Scientist: The target is a YbhB/YbcL family Raf kinase inhibitor-like protein from Pseudomonadota: MKTLLTTALAVSTFCSASAMAATFTLTSQDIAEGHKMHRSFEYAGFGCQGDNLSPQLSWQNVPEGTKSFAITAYDPDAPTGSGWWHWSVINLPASLASLPRGADMTKLGAREMRNDYGQHAFGGACPPKGHGMHRYQFIVWALPEEKLALDENSSAALVGFMLNSMTLGKATLTATYVR

The starting binder is a nanobody, numbered sequentially rather than by an antibody scheme: EVQLLESGGGLVQPGGSLRLSCAASGFTINYYMMSWVRQAPGKGPEWVSGIMPGGAIAYYADSVQGRFTISRDNSKNTLYLQMNSLRAEDTAVYYCARHSDSGKTDANGGMRYDSRGQGTLVTVSS

A model of the two together, with the target as the first chain:
Amino acid sequence: MKTLLTTALAVSTFCSASAMAATFTLTSQDIAEGHKMHRSFEYAGFGCQGDNLSPQLSWQNVPEGTKSFAITAYDPDAPTGSGWWHWSVINLPASLASLPRGADMTKLGAREMRNDYGQHAFGGACPPKGHGMHRYQFIVWALPEEKLALDENSSAALVGFMLNSMTLGKATLTATYVR
Amino acid sequence: EVQLLESGGGLVQPGGSLRLSCAASGFTINYYMMSWVRQAPGKGPEWVSGIMPGGAIAYYADSVQGRFTISRDNSKNTLYLQMNSLRAEDTAVYYCARHSDSGKTDANGGMRYDSRGQGTLVTVSS
Repeated sequence: MKTLLTTALAVSTFCSASAMAATFTLTSQDIAEGHKMHRSFEYAGFGCQGDNLSPQLSWQNVPEGTKSFAITAYDPDAPTGSGWWHWSVINLPASLASLPRGADMTKLGAREMRNDYGQHAFGGACPPKGHGMHRYQFIVWALPEEKLALDENSSAALVGFMLNSMTLGKATLTATYVR
Repeated sequence: EVQLLESGGGLVQPGGSLRLSCAASGFTINYYMMSWVRQAPGKGPEWVSGIMPGGAIAYYADSVQGRFTISRDNSKNTLYLQMNSLRAEDTAVYYCARHSDSGKTDANGGMRYDSRGQGTLVTVSS
């Protein structure tokens, strides 16, 4: 008696795991999300006795098409009705992935725009005594242009508007400070 | 030419009040960080008070907090220091100073001013 061989066809279903795109991320050796900054990053003046150093910054997973970076530092809690721009940097080379503490922007070919202290520099934290904890939002902006043509006395708010309108992506790190 | 002209100093008893004025010319005062700095006899300069561009934020040295008020009148291009509850230790020459628009400190690590006035003498004595 001949036995019939039945060939069972196994259908294998392949589930392809979708790779999630890595997120544009800003980190630091000097400051951390939601944490109070060291006095090194406090302003030097107006009764503030810090070292007025810009913090070390590192970023990863840069958007495609990036030709330059901008960096801003902004305090939304300043009692001005429009916050306080501590730092506005443009024209950072796309080859950079980090800035050292107290980085010299001129040596990097970047421009420090006028901050709300009225200075073309980093201005450290100087929240009024007794006002409570302020947030300091550090943002790296990936840009599709190698250089921006801005007047040297453009307001920090105008620079911020330009960055928001043209950025390929931004990464934020929010530190705090109180006096 | 940038000029700063202080006035309003004088002799006052402890607990008294004075208002100092600083008339600015050659620039728009509202666009700069401005400060009052004082120098007592035989001592170095001491920062007293400062006001940010736009005028919304003011700062004070601990020694004067709650007693002194910095302000500006943009229509007169003038900075003021209202000094209340004066003490003998407030005796000094008071200077109005404009901050440099650079972020760099001076050679001694202090704040960089690019202009100041001749000063006005405040004497607090019985």

What is the site like?

Colleague: It is nearly all loops, including the target's Tyr43 to Asn52 and much of Arg114 to Ala121, with Trp84 contributed by a strand. The structures and the changes in binding both come from computation, not measurement. Each mutant is compared with the best design so far, the reference.

Scientist: What does P53Y do in the binder's CDR2?

Colleague: It is predicted to impair binding, so the start remains the reference. Tyrosine is larger than proline and restrains the backbone less, but neither design can be placed reliably on the target, so there are no contacts to explain the result.

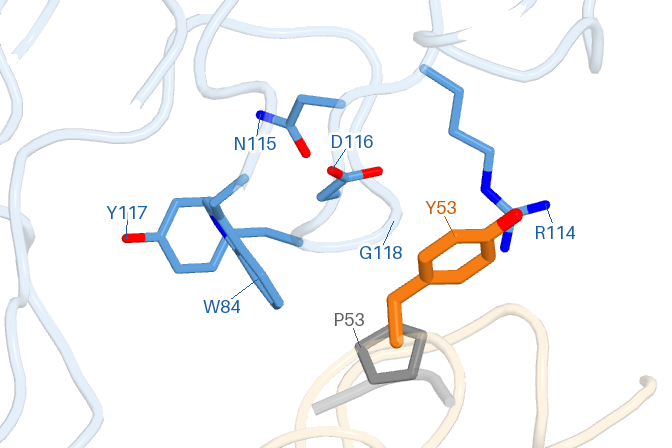
P53Y is shown with the old side chain gray, the new one orange and target residues, including Trp84, Arg114 and Tyr117, blue. Dashes in these pictures mark polar contacts in a single prediction; some don't hold up in repeat predictions, and the text doesn't count them.

Scientist: And Y59N, in the same loop?

Colleague: The modelled interaction gets much stronger, and this mutant becomes the reference. Where the start had no dependable placement, the binder now has one, with Asn59 resting against the target's Phe46 and hydrogen-bonding to its backbone. A short amide may suit this spot because it can pair with exposed loop backbone while taking up little room.

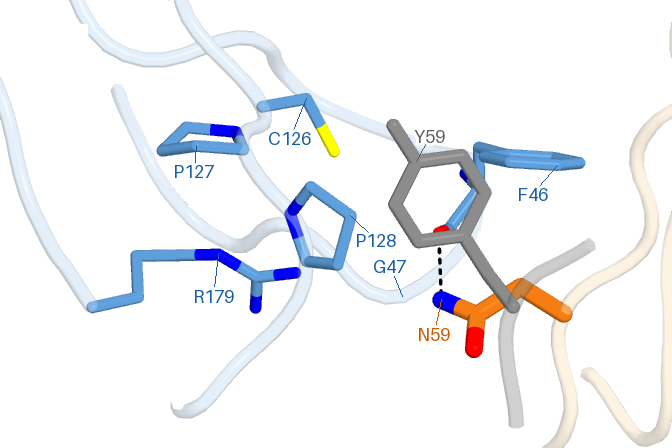
Y59N is shown with target residues including Phe46, Gly47 and Cys126.

Scientist: What about T105L in CDR3?

Colleague: The modelled interface improves, and the substitution is kept. Threonine only grazes the target's Ala44, whereas the longer, nonpolar leucine settles against it. Hydrogen bonds from the binder's Asp101 to target His120 and from the binder's Gly103 backbone to target Asn52 disappear, so the hydrophobic contact seems to be worth more than they are.

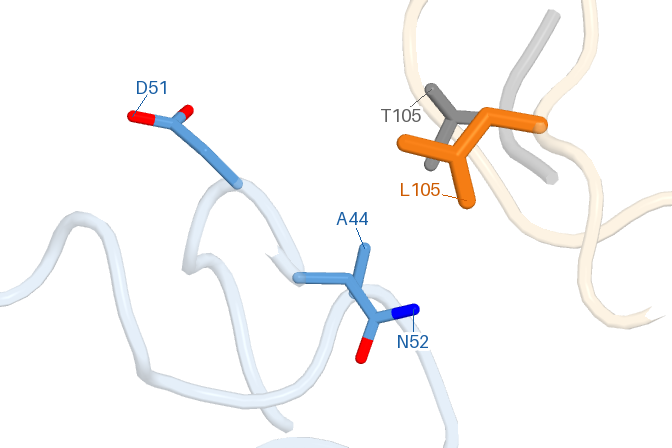
T105L is shown beside the target's Ala44, Asp51 and Asn52.

Scientist: How does S100G, also in CDR3, compare?

Colleague: Predicted binding is about the same, and the reference keeps serine. Position 100 bonds to the target's Gln119 through its backbone, which glycine can do too. The binder's Asp101 and Gly103 regain hydrogen bonds to target His120 and Asn52, while its Met111 leaves target Gly45, with no clear net effect.

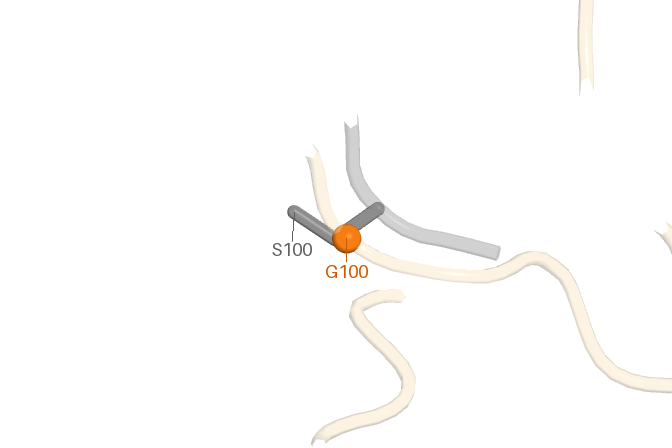
S100G is shown with no target residue close enough to draw.

Scientist: What happens with N59Y, restoring tyrosine now that Leu105 is present?

Colleague: That mutant is predicted to bind more weakly, so Asn59 stays. Tyrosine contacts the target's Phe46 and Cys126, and bonds to the backbone of Cys126 instead of Phe46. Packing shifts elsewhere: the binder's Met33, Ala56 and His99 gain contacts, but its Trp47 loses target Gly47 and its Ile57 loses target Phe46. The bulkier ring probably disturbs the fit around that target loop.

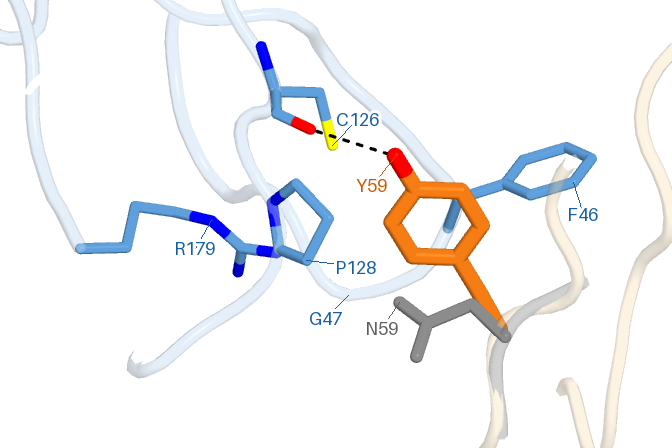
N59Y is shown with target residues including Phe46, Gly47 and Cys126.

Scientist: And an aromatic ring in CDR3, with S100Y?

Colleague: The modelled interface deteriorates sharply, and serine is retained. The backbone bond to the target's Gln119 survives, and the surrounding contacts change just as they do with glycine, so they don't explain the loss. The large ring might be hard for the loop to accommodate.

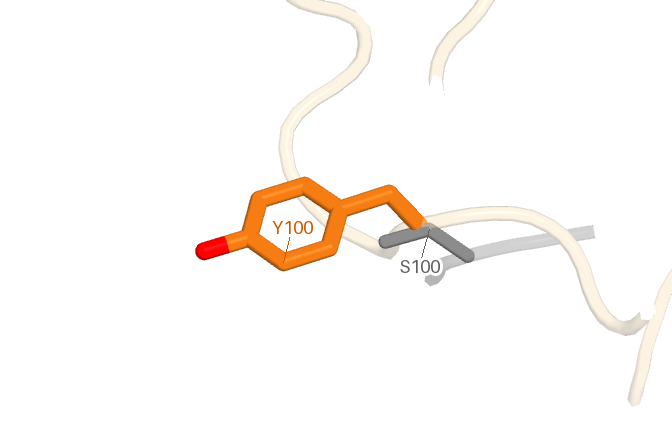
S100Y is shown without target residues, as none lies near enough.

Scientist: What does a small polar residue do in CDR2, as in P53S?

Colleague: It is predicted to impair binding severely, so proline stays. In the reference, Pro53 lies against the target's Tyr117. Serine exchanges that for a hydrogen bond to target Arg114, and the binder's Ile57 comes away from target Trp84. Proline rings pair well with aromatic faces, and the polar contact apparently cannot replace that packing.

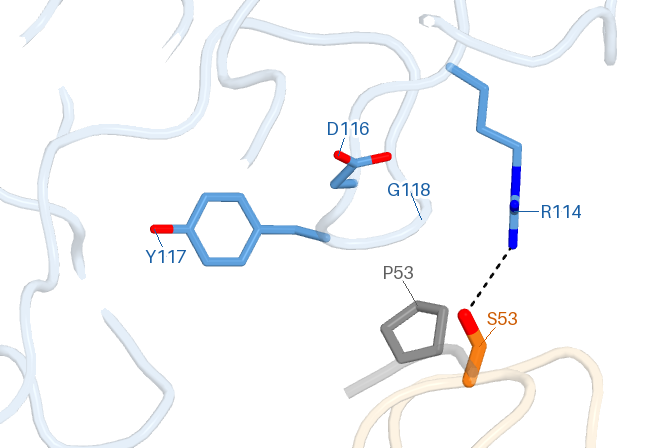
P53S is shown with the target's Arg114, Asp116, Tyr117 and Gly118.

Scientist: How about M33D in CDR1?

Colleague: The modelled interaction gets far weaker, and the mutant is set aside. Met33 nestles against the target's Tyr43 and Tyr117, while with aspartate the binder's placement becomes uncertain. A likely reason is that a short, charged side chain is costly to strip of water and covers aromatic rings poorly.

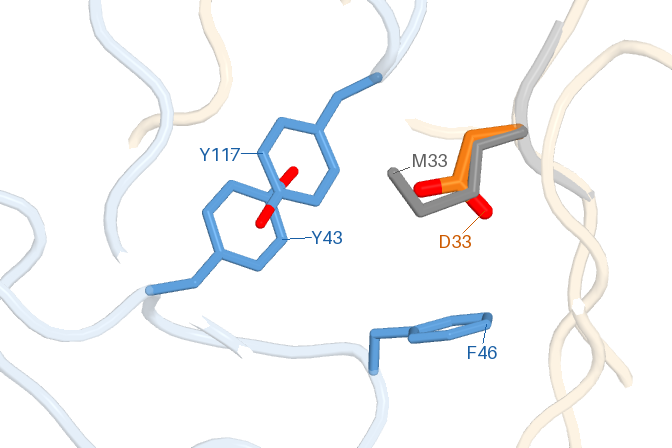
M33D is laid onto the reference's pose, with the target's Tyr43, Phe46 and Tyr117.

Scientist: What follows from G110Q in CDR3?

Colleague: This mutant is predicted to bind more tightly and is the new reference. Glycine has no lasting contact, and glutamine only brushes the target's Ala44. The larger change is next door: the binder's Met111 gives up target Gly45, meets target Asn52 and forms a backbone-to-backbone hydrogen bond with Ala44. Replacing a flexible glycine may favor a loop shape that positions its neighbour better.

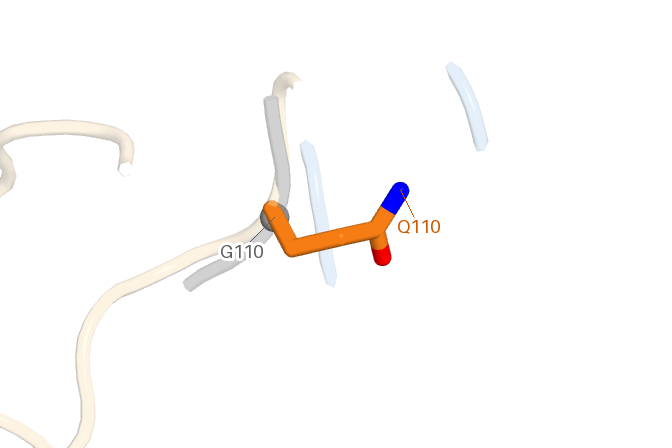
G110Q is shown with no target residue within drawing distance.

Scientist: And P53R, back in CDR2?

Colleague: The modelled interface deteriorates, leaving the reference as it is. Arginine keeps proline's contact with the target's Tyr117, and adds packing with target Gly118 and a bond to the backbone of target Asn115. However, it brings a positive charge near the target's Arg114. The binder also loses the backbone bonds from its Tyr31 to Arg114 and its Asp101 to target His120, along with its Ile57 contact on target Phe46. Repulsion and bulk plausibly outweigh the gains.

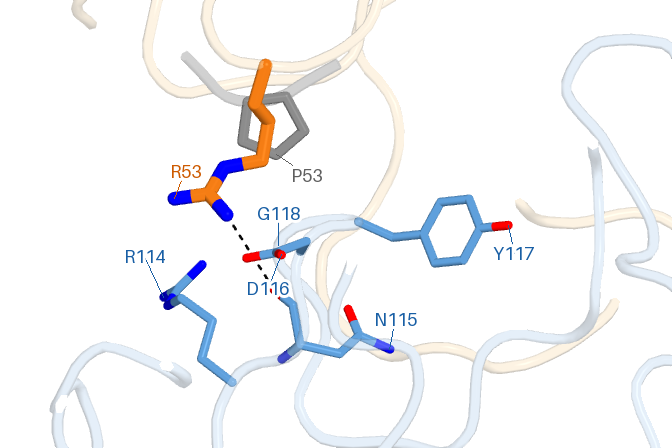
P53R is shown with the target's Arg114 through Gly118.

Scientist: What about a negative charge in CDR3, with S100D?

Colleague: The modelled interaction is essentially unchanged, so serine remains. Aspartate keeps the backbone bond to the target's Gln119. The binder's Asp101 and Gly103 again gain bonds to target His120 and Asn52, and its Ile57 loses target Thr80. Those added bonds accompany glycine, tyrosine and aspartate alike, so they are a poor guide to the outcome.

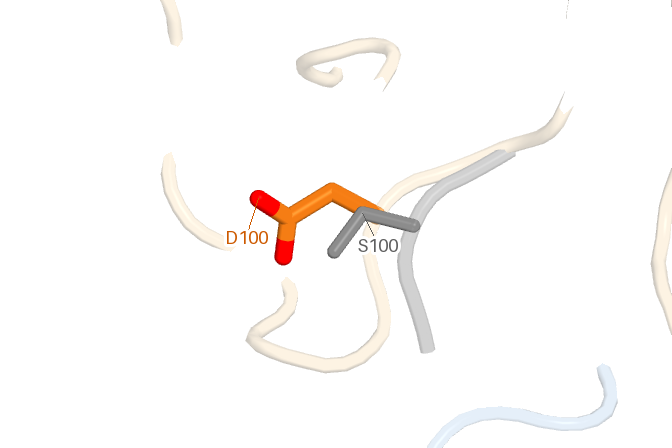
S100D is shown with no target residue near enough to include.

Scientist: How does K104T fare, further along that loop?

Colleague: It is predicted to bind far more weakly, and lysine is kept. Lys104 has no persistent contact with the target, yet the threonine mutant cannot be placed with confidence. The contacts offer no explanation, though the lost charge or the branching close to the backbone could alter the shape of CDR3.

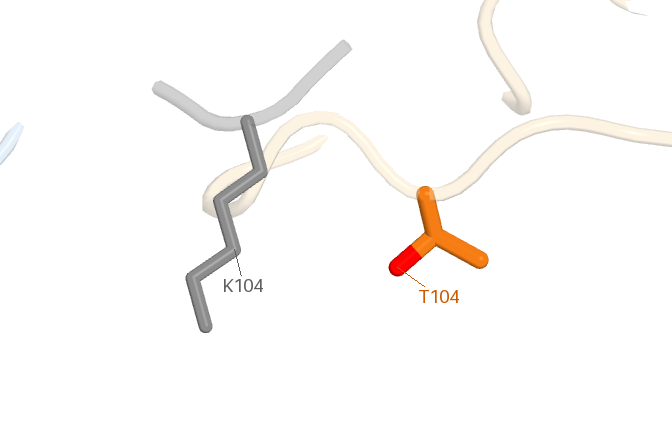
K104T is laid onto the reference's pose, with no target residue close enough to draw.

Scientist: And D101T?

Colleague: The modelled interface holds about level, and the reference keeps aspartate. Threonine loses aspartate's packing against the target's His120 but preserves the hydrogen bond between the two backbones. That suggests the main chain matters more here than the negative charge.

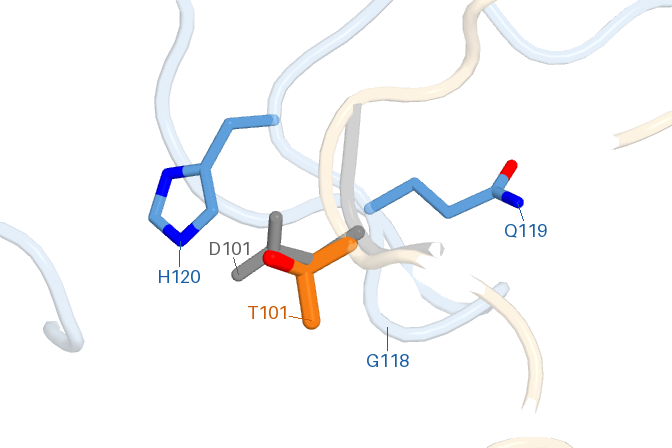
D101T is shown beside the target's Gly118, Gln119 and His120.

Scientist: What does threonine do nearby, in G103T?

Colleague: The modelled interaction gets much weaker, so glycine stays. Gly103 skims the target's Asn52, Gln119 and Ala121. Threonine presses against Ala121, and the binder's Asp101 trades its backbone-to-backbone bond with target His120 for other hydrogen bonds to that residue. The loop may need glycine's small size or unusual backbone freedom to stay aligned.

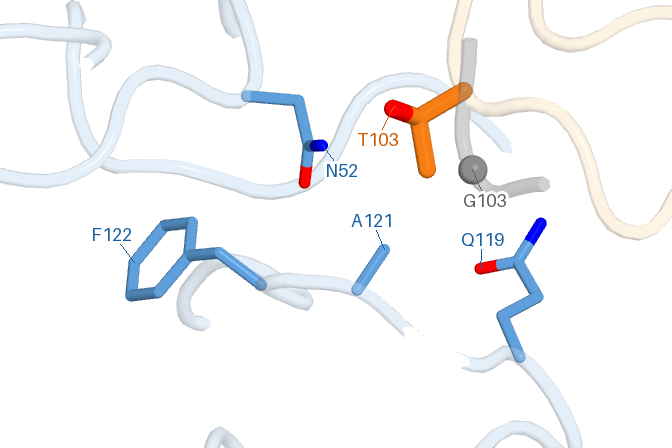
G103T is shown with the target's Asn52, Gln119, Ala121 and Phe122.

Scientist: What about G55V in CDR2?

Colleague: It is predicted to improve binding and is carried forward. Glycine makes no consistent contact, while valine reaches the target's Trp84, which the binder's Ile57 no longer touches. Valine's compact hydrocarbon side chain may cover the indole ring better from this position.

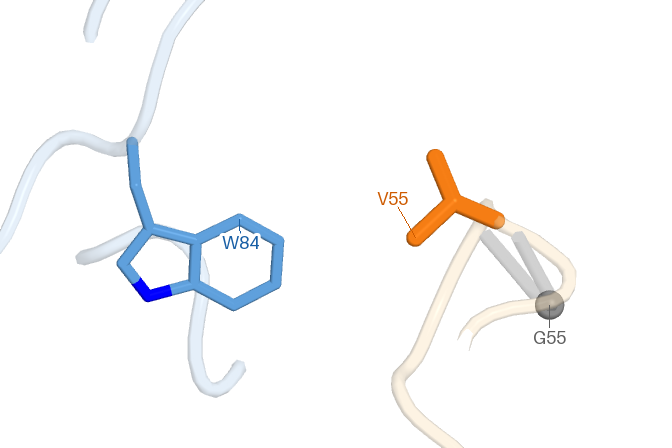
G55V is shown next to the target's Trp84.

Scientist: And M33A in CDR1?

Colleague: The modelled interface deteriorates greatly, and methionine stays. In this reference, Met33 touches the target's Tyr43 and Phe46, and alanine keeps Phe46 but falls short of Tyr43. Since alanine adds no charge, the losses with both it and aspartate suggest that methionine's nonpolar reach is what matters.

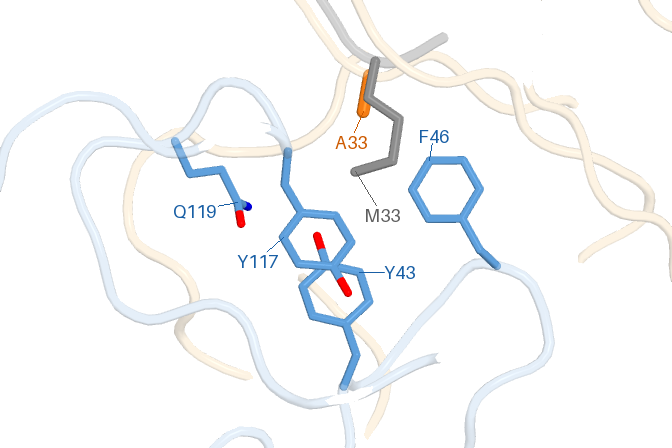
M33A is shown with the target's Tyr43, Phe46, Tyr117 and Gln119.

Scientist: Which design ranks highest overall?

Colleague: The one combining G55V, Y59N, T105L and G110Q. It is predicted to bind far more tightly than the start, and its interface is modelled with confidence: EVQLLESGGGLVQPGGSLRLSCAASGFTINYYMMSWVRQAPGKGPEWVSGIMPGVAIANYADSVQGRFTISRDNSKNTLYLQMNSLRAEDTAVYYCARHSDSGKLDANGQMRYDSRGQGTLVTVSS

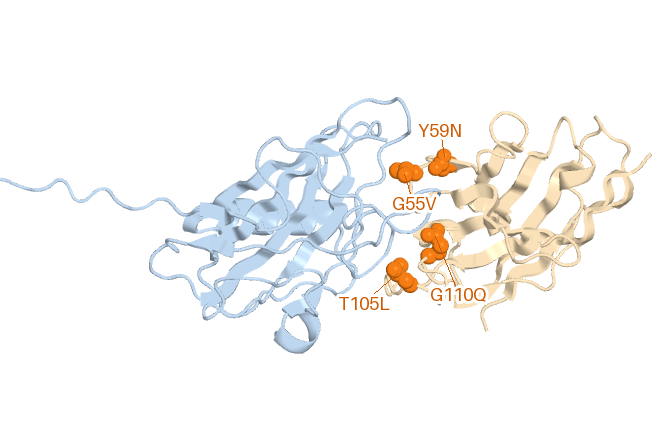
The whole final complex is shown with the target pale blue, the binder pale orange and side chains that differ from the start as orange spheres.

Scientist: So what does this target want from a binder?

Colleague: The predictions favor nonpolar cover for the target's aromatic residues Tyr43, Phe46, Trp84 and Tyr117. The binder supplies it with a long methionine at 33, proline at 53 and valine at 55, supported by Trp47, Met52 and Ile57. At 59, they prefer asparagine, bonded to the target's Phe46 backbone, over tyrosine.

In CDR3, they favor Leu105 and Met111 against the target's Ala44, glutamine over glycine at 110, and backbone bonds from positions 100 and 101 to target Gln119 and His120, where some small side chains are interchangeable. The binder's Tyr31 also bonds to target Arg114 and Asn153, and its Asp62 forms a salt bridge with target Lys129, though no mutant tests either.

The predictions disfavor shortening the binder's Met33, replacing Pro53, adding a large ring at 100, or putting threonine in place of Gly103 or Lys104. Extra hydrogen bonds alone do not reliably strengthen the modelled interaction, and a residue that hardly meets the target is not necessarily free to change.